# A nanobody against a putative Se/S carrier protein-like domain

The surface this nanobody covers is built around a pair of strands near the target's C-terminus, where leucines and a tyrosine offer nonpolar packing and a strand edge offers backbone hydrogen bonds. A polar turn, the N-terminus and an acidic stretch of helix form the rim. The target is a putative Se/S carrier protein-like domain-containing protein from Oscillospiraceae, possibly just one domain of it. All structures and binding outcomes here are computed, and none comes from an experiment.

Target sequence: MNDAYLMISFENTHSAIQTERLLEPHFKVATMPTLRTVTQSCGISLRLAAEDYELARKMVAESGLSPEMYAIYLVDSNKNVLELSK

Starting nanobody, a VHH of 122 residues: QVQLQESGGGLVQAGGSLRLSCAAAGRTSSLNVMGWFRQAPGKEREFVGTMFLSSGSTYYADSVKGRFIISRDNAKNTVYLQMNSLKPEDTAVYYCAARARRNSRNLGFQYWGQGTQVTVSS

Folding the sequences together gives this model.
């Protein structure tokens, strides 16, 4: 059993909101506070199911958002954080 | 530094099984995540699965969930990828990857193996 989830962090709130709008029709997306282990980002991140990684990753990459504006993480039930490829 | 070496790849018929091994050598005591990726010719490298070593928690890509199992030895220096019910689309070079606990800003995988070829024939 896995309580893990995907967290996408952003450099600014505008990018977070625009990406939420992009993803919301296709995935169950929620906002969440950015975990403290992630620095250099705004305080709002998006949470998705871990299994959504491959499709969500491709959609964000194809959206035109600059790679330096976001990062994708897998978060386990103990809040261990692993950055995954964009 | 840490060196990772995959082994156990080969040719197998569809429906068959293989077990890949990833042995870690060097300064391995700080490793806290190990995982598996794969890359088929002409495609991007694809996440397969990962294990957080402290908790033993595992997570898998949808395409392999239920068929592939990551495990480790008691020394935590070797992780395995048990691949069951193999399909031709699982054909790829499989890479082991690892991350060290003390890395402050880089939360992704730091160390990569050379890869081992898995070929699944129909």
């Amino acid at each position: 059993m896995n309580d893990a989830y995907l967290m996408i962090s952003f450099e600014n709130t505008h990018s977070a909101i625009q990406t939420e709008r992009l993803l919301e029709p296709h995935f169950k997306v929620a906002t969440m506070p950015t975990l403290r282990t992630v620095t250099q980002s705004c305080g709002i991140s998006l949470r998705l199911a871990a299994e959504d990684y491959e499709l969500a990753r491709k959609m964000v990459a194809e959206s035109g958002l600059s790679p330096e504006m976001y990062a994708i993480y897998l978060v386990d039930s103990n809040k261990n954080v692993l950055e995954l490829s964009k | 530094q840490v060196q990772l070496q995959e082994s156990g790849g080969g040719l197998v018929q569809a429906g068959g099984s293989l077990r890949l091994s990833c042995a870690a050598a060097g300064r391995t005591s700080s490793l806290n995540v190990m995982g598996w990726f794969r890359q088929a010719p002409g495609k991007e490298r694809e996440f397969v699965g990962t294990m957080f070593l402290s908790s033993g928690s595992t997570y898998y890509a949808d395409s392999v969930k239920g068929r592939f199992i990551i495990s480790r030895d008691n020394a935590k220096n070797t992780v395995y990828l048990q691949m069951n019910s193999l399909k031709p689309e699982d054909t790829a070079v499989y890479y082991c990857a690892a991350r060290a606990r003390r890395n402050s800003r880089n939360l992704g995988f730091q160390y990569w193996g050379q890869g081992t070829q898995v070929t699944v024939s129909s």

Numbering runs sequentially along each chain, without an antibody scheme. At the start, the nanobody's V33, T50, F52 and F109 surround target L82, with F52 also reaching L74, D76 and N80. In CDR2, T58 and Y59 meet target N2. In CDR3, L107 pairs backbone to backbone with target E83, and R99 hydrogen-bonds to the backbone of target V81. Each candidate is made from, and compared with, the best design so far, called the reference.

## 1. S54V/Y59W/L107R

These changes together are predicted to diminish binding sharply, leaving no reliable pose. In the reference, S54 grazes target N80, Y59 rests on N2 and L74, and L107 lies against Y73 and V81. A bulkier ring at 59 or a charge at 107 could disturb that packing, but their effects cannot be separated.

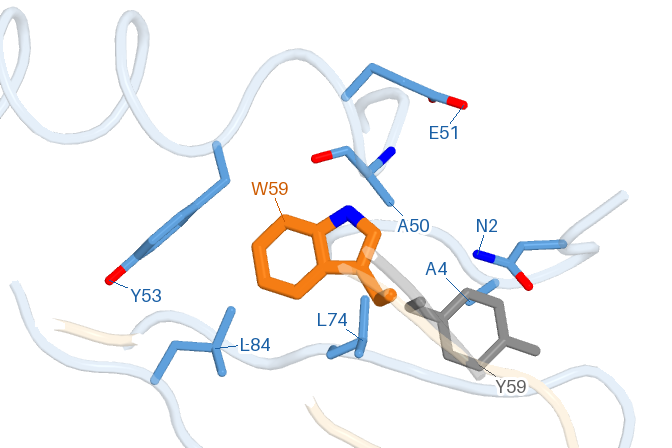
Y59W near target N2, A50 and L74, with the old side chain gray, the new one orange and target residues blue. Only one of the repeated predictions is pictured each time, with dashes for its possible hydrogen bonds; some don't hold up in repeat predictions, and the text doesn't count them.

## 2. V33F/T50I/T58S

This combination is predicted to be severely damaging, and the complex cannot be modelled with confidence. V33 in CDR1 and T50 in CDR2 both touch target L82, so enlarging them may overfill the space around it. T58 binds target N2 through its backbone, which serine could also do.

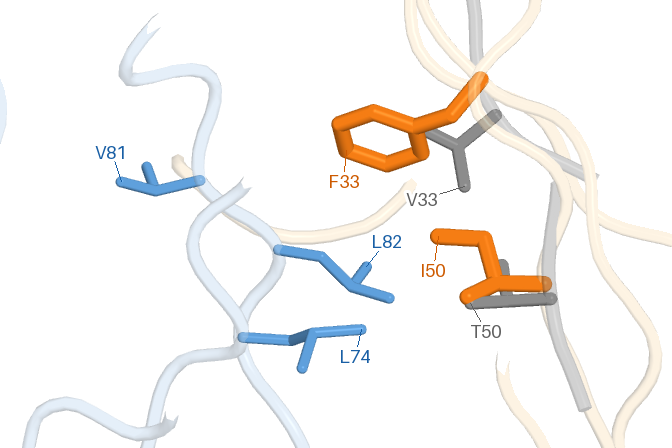
V33F and T50I beside target L74, V81 and L82.

## 3. F52W

Tryptophan at this CDR2 position is predicted to boost binding greatly. It keeps phenylalanine's contacts with target D76, N80 and L82 but gives up L74. Elsewhere, Y59 reaches target L84 and S63 gains hydrogen bonds to target E54, so the benefit may come from how the whole nanobody settles. This candidate becomes the reference.

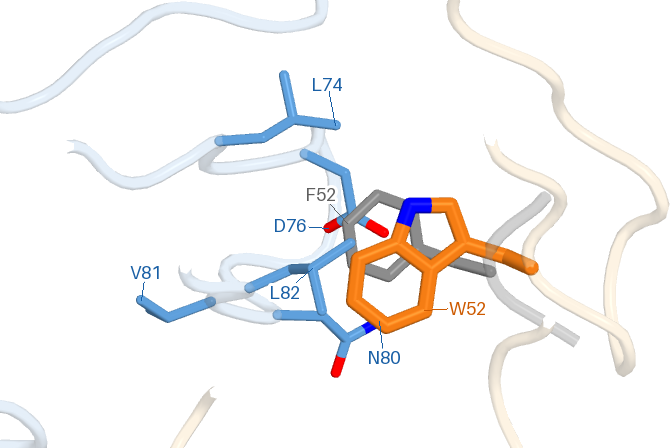
F52W among target L74, D76, N80 and L82.

## 4. W52F/Y59L/R102P

Restoring phenylalanine alongside two new changes is predicted to be advantageous. The pose shifts, and F52 now spreads over target L74, V75, D76, N80, V81 and L82. L59 gives up tyrosine's hydrogen bond to the target A50 backbone and its contact with L84, and sits against A50, Y53 and L74. In CDR3, P102 only brushes target T37, while R102 had no stable partner.

S54 and S55 gain hydrogen bonds to target N80 and D76, respectively. The framework loses the E44 salt bridge to target R57 and the F47 contact with L84, but E46 is no longer close to the like-charged target E54. This comparison cannot apportion the credit, and all three changes pass into the new reference.

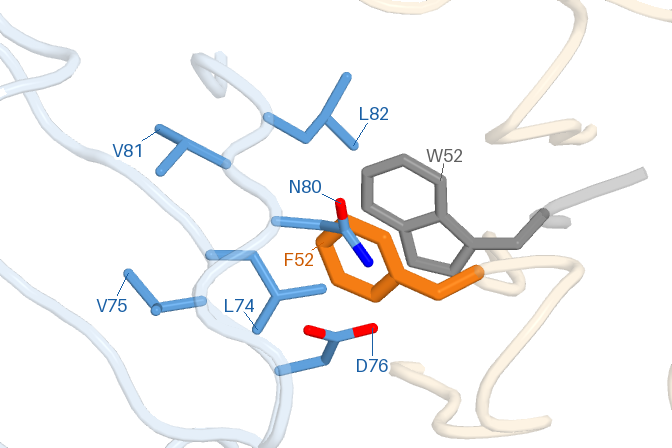
W52F against target L74, V75, D76, N80, V81 and L82.

## 5. S55R/S57L/T58R

Binding is predicted to diminish steeply with this CDR2 set, and no dependable pose emerges. The original residues are small and polar: S55 hydrogen-bonds to target D76, S57 to D3, and the T58 backbone to N2. Arginine might seem to suit the nearby aspartates, but this much added bulk probably does not fit the rim.

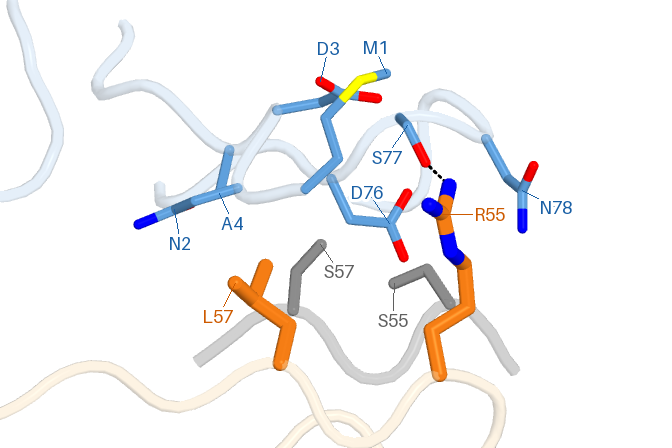
S55R and S57L near target M1, N2, D3, D76 and S77.

## 6. S104A

This CDR3 change is predicted to be tolerated, with essentially no effect. Neither serine nor alanine makes a lasting contact with the target, so the hydroxyl appears dispensable. The reference keeps S104.

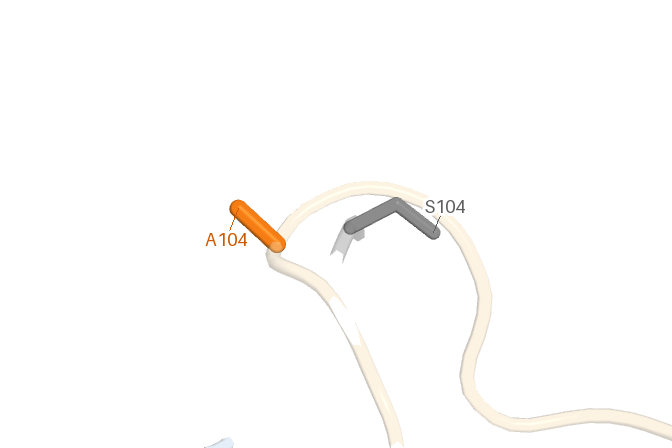
S104A, with no target residue close enough to be drawn.

## 7. L59Y/G108S/F109Y

The three changes are predicted to be highly damaging. In CDR3, S108 skims target L82 and E83 as glycine did, and Y109 retains the contact with L82. Y59 recovers its hydrogen bond to the target A50 backbone but loses Y53. F52 also comes off target V75 and V81, and S55 stops packing on D76. The disturbance centers on CDR2, which points toward position 59 without isolating it.

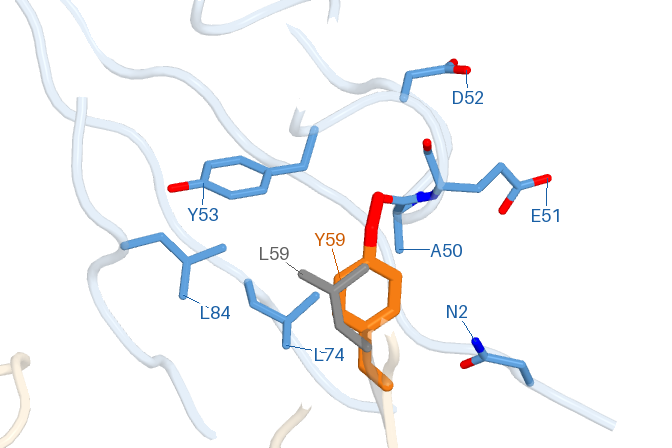
L59Y beside target A50, Y53, L74 and L84.

## 8. G108L

Leucine here is predicted to diminish binding. It packs against target E83, which glycine scarcely reached, and further contacts appear: S54 with target N78, L59 with L84, and L107 with V81. These gains do not explain the decline. Possibly the loop needs glycine's backbone freedom, or a nonpolar group is a poor neighbor for the glutamate.

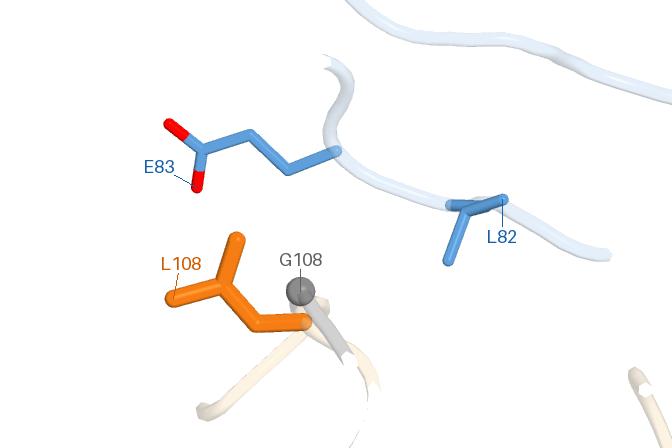
G108L next to target L82 and E83.

## 9. T58D

Aspartate is predicted to leave binding about where it was. It preserves the backbone hydrogen bond to target N2 and adds another to the same residue, while S54 loses its bond to target N80. The exchange brings no evident gain, and T58 stays.

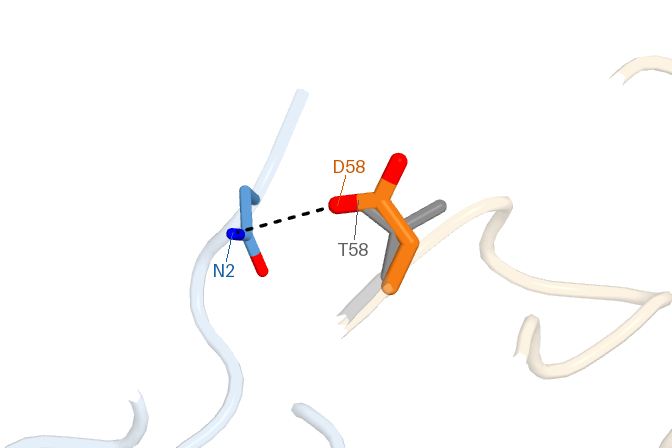
T58D beside target N2.

## 10. L107E

A large loss of binding is predicted for this CDR3 change. In the reference, L107 rests on target T37 and Y73 and pairs with the E83 backbone. Glutamate loses both the packing and the pairing, and only grazes target L82 and E83. A new S54 bond to target N78 does not compensate. The leucine probably holds the backbone in place, whereas a carboxylate suits neither the nonpolar patch nor the nearby E83.

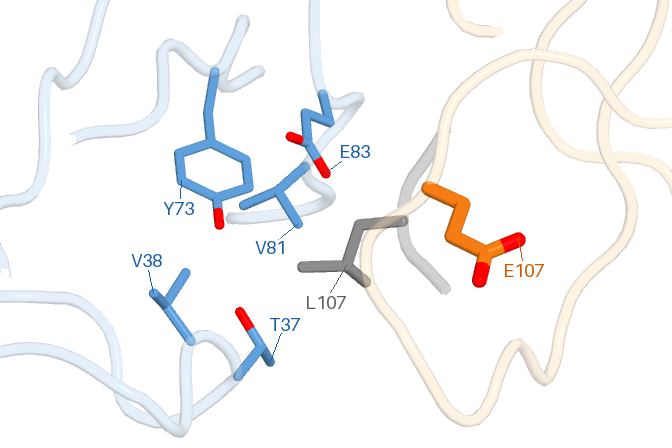
L107E near target T37, Y73, V81 and E83.

## 11. L59Y

On its own, the return to tyrosine is predicted to be very damaging. Again it hydrogen-bonds to the target A50 backbone and loses Y53, and again F52 withdraws from target V75 and V81. S54 also loses target N80. This change would suffice to explain candidate 7, and it shows that leucine matters in the current design, apparently by letting the rest of CDR2 seat closely.

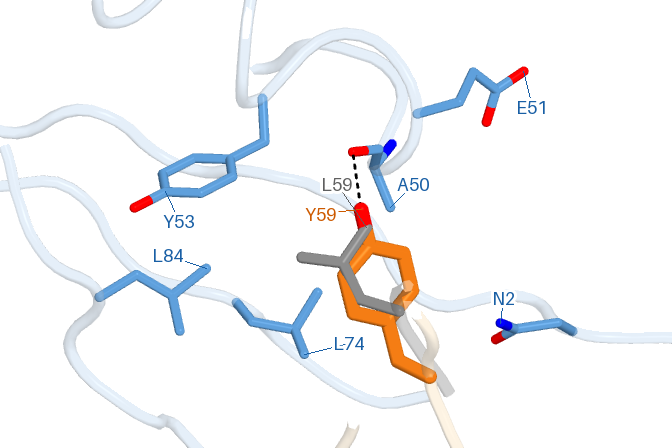
L59Y among target N2, A50, Y53 and L74.

## 12. N32R

Arginine at this CDR1 position is predicted to be neutral. Like asparagine, it makes only glancing contact with target N80. Elsewhere, S54 bonds to target N78 and R105 reaches target T39 and Q40, but these peripheral additions bring no clear benefit. The reference is unchanged.

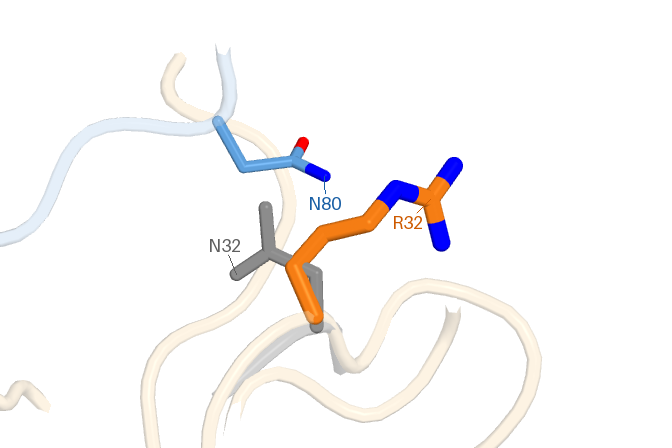
N32R near target N80.

## 13. S55N

Modest as it looks, this change is predicted to diminish binding greatly. Asparagine hydrogen-bonds to target D76 and S77 but loses serine's packing against D76. Contacts also disappear between F52 and target V75, L59 and target Y53, and framework D62 and target E54. The longer side chain may prop CDR2 away from the surface.

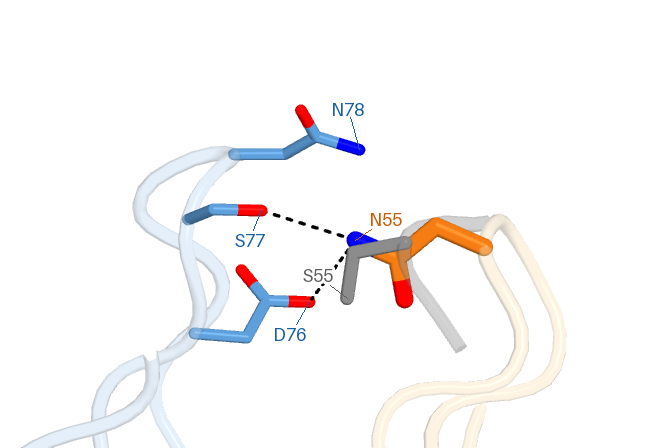
S55N beside target D76, S77 and N78.

## 14. F52R

Arginine at 52 is predicted to be severely damaging, and no convincing pose remains. The phenylalanine it replaces spans both target strands, including L74, V75, V81 and L82. Although target D76 is nearby, a flexible, charged side chain is presumably a poor substitute for an aromatic ring on this largely nonpolar patch.

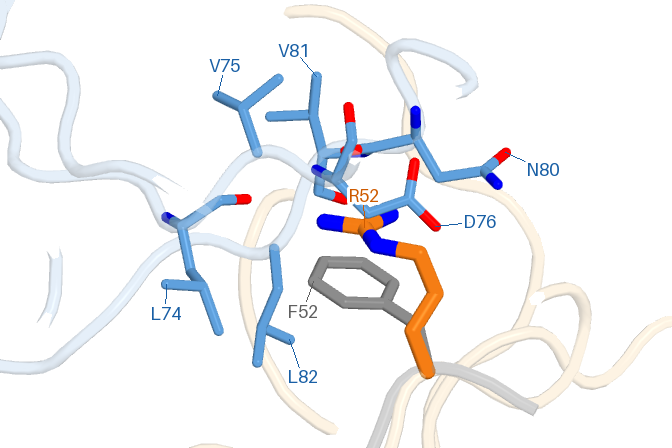
F52R laid onto the reference pose, among target L74, D76, N80 and L82.

## 15. L59F

Phenylalanine, too, is predicted to diminish binding strongly at 59. It touches target A50 and L74 but misses Y53. F52 loses target V75, S55 its packing on D76, and D62 its packing on E54. Meanwhile F47 returns to target L84 and E46 again approaches the like-charged E54, recalling the earlier pose. Since phenylalanine and tyrosine both fare badly, the likely problem is the ring rather than the hydroxyl.

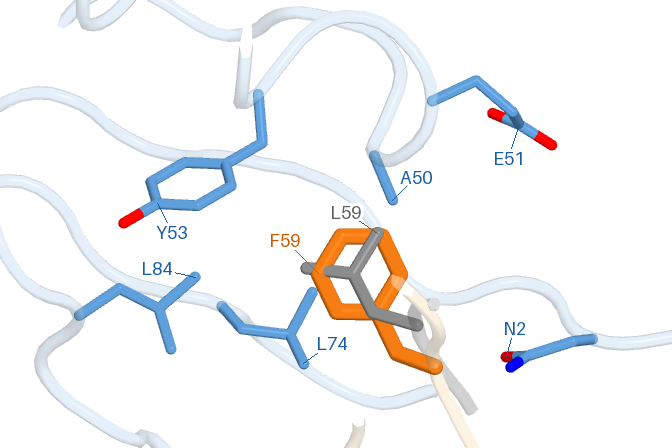
L59F near target A50, Y53, L74 and L84.

## 16. T58S

Serine is predicted to be tolerated, with no appreciable gain. The backbone bond to target N2 survives, while S54 loses target N80 and R105 picks up target Q40. Together with T58D, this suggests that position 58 works mainly through its backbone, and that the other changes caused the loss in candidate 2. T58 is retained.

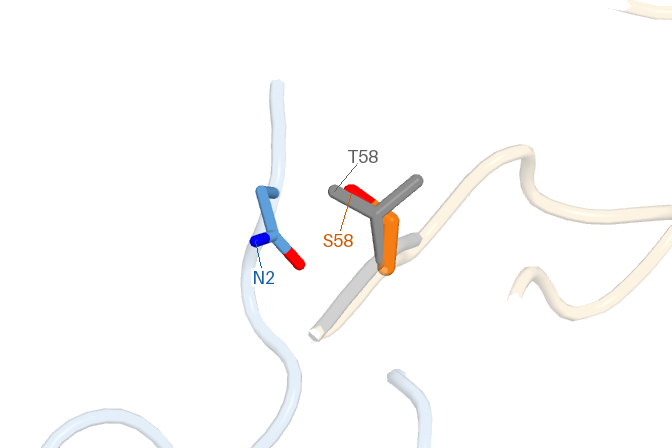
T58S next to target N2.

## 17. R99Q

This CDR3 change is predicted to boost binding. In the current reference, R99 has only marginal contact with target V81 and L82. Glutamine hydrogen-bonds to the V81 backbone, as arginine did in the starting pose, and also packs against L82. A shorter, neutral amide seems better matched to this strand edge. The candidate becomes the reference.

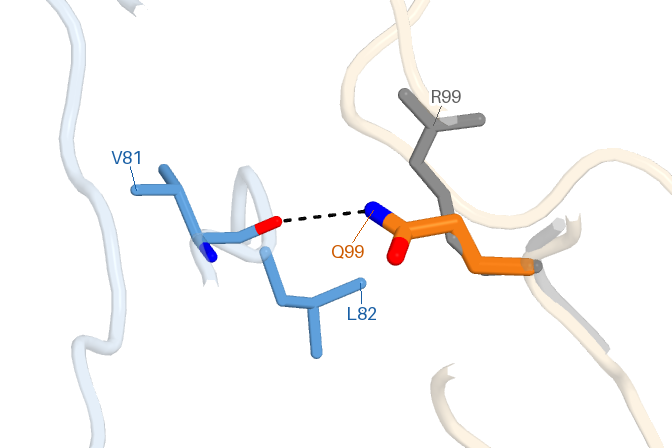
R99Q beside target V81 and L82.

## 18. T50K/S57A/L59I

Together these CDR2 changes are predicted to be highly damaging, with no trustworthy pose. T50 normally touches target L82, S57 lies loosely by the target's N-terminus and D76, and L59 fits against A50, Y53 and L74. A lysine charge beside L82 is a plausible cause, but isoleucine's different branching or the missing serine hydroxyl could contribute.

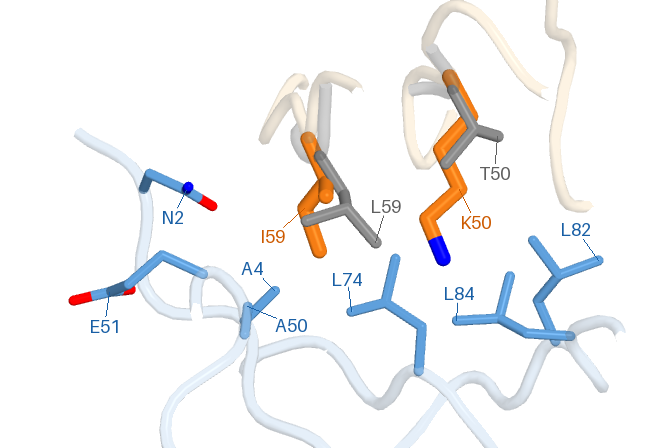
L59I and T50K laid onto the reference pose, near target A50, L74, L82 and L84.

## 19. S55T

Threonine is predicted to be tolerated, leaving binding much the same. It keeps both the hydrogen bond and the packing with target D76, and also touches N78. The contrast with asparagine suggests that this site wants a hydroxyl close to the backbone. The reference keeps S55.

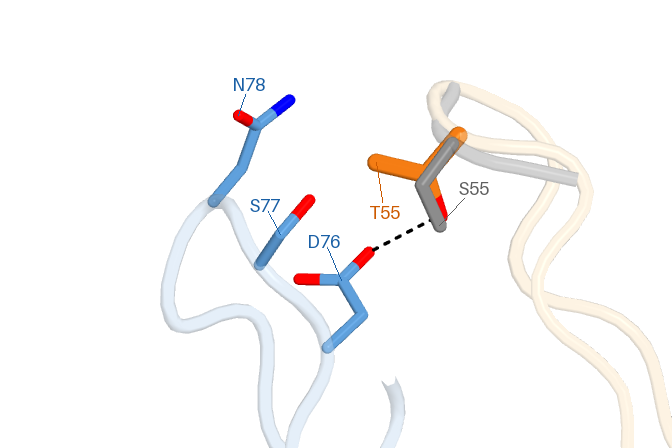
S55T beside target D76, S77 and N78.

## The final design and what this target wants

The best design overall is candidate 17, which carries Y59L/R99Q/R102P relative to the start. It is predicted to bind far better than the starting nanobody, and its interface is modelled with confidence.

Final sequence: QVQLQESGGGLVQAGGSLRLSCAAAGRTSSLNVMGWFRQAPGKEREFVGTMFLSSGSTLYADSVKGRFIISRDNAKNTVYLQMNSLKPEDTAVYYCAAQARPNSRNLGFQYWGQGTQVTVSS

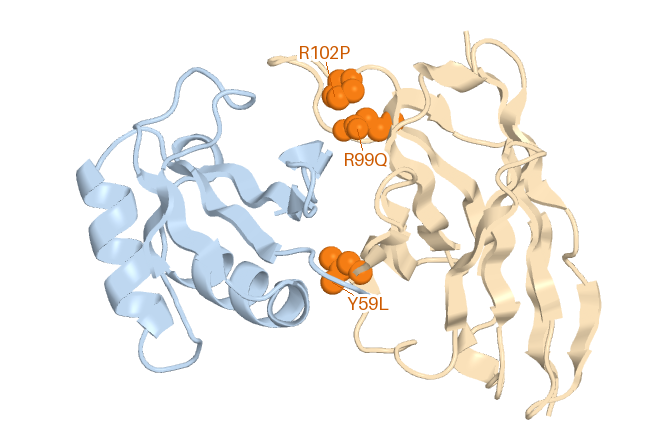
The final complex, with the target pale blue, the nanobody pale orange and the side chains that differ from the start as orange spheres.

The predictions favor a close nonpolar fit around target L74 and L82. Nanobody position 52 needs an aromatic ring across the two strands: tryptophan helps in the starting design, and phenylalanine serves well alongside L59. At 59, leucine against target A50, Y53 and L74 is strongly preferred to tyrosine or phenylalanine. V33, T50 and F109 complete the enclosure of target L82, though none was changed alone.

Along the strand edge, the models favor glutamine at 99 for the target V81 backbone, and leucine at 107 to cover T37 and Y73 while pairing with E83. Glycine is preferred to leucine at 108. At the polar turn, position 55 should offer target D76 a serine or threonine. Positions 32, 58 and 104 accept the single changes tried, and the separate contribution of P102 is unknown.

The predictions argue against arginine at 52, glutamate at 107, asparagine at 55 and aromatic rings at 59, and more tentatively against crowding target L82 or the N-terminal rim. An extra hydrogen bond is not expected to help if it comes at the cost of CDR2's close fit on the target strands.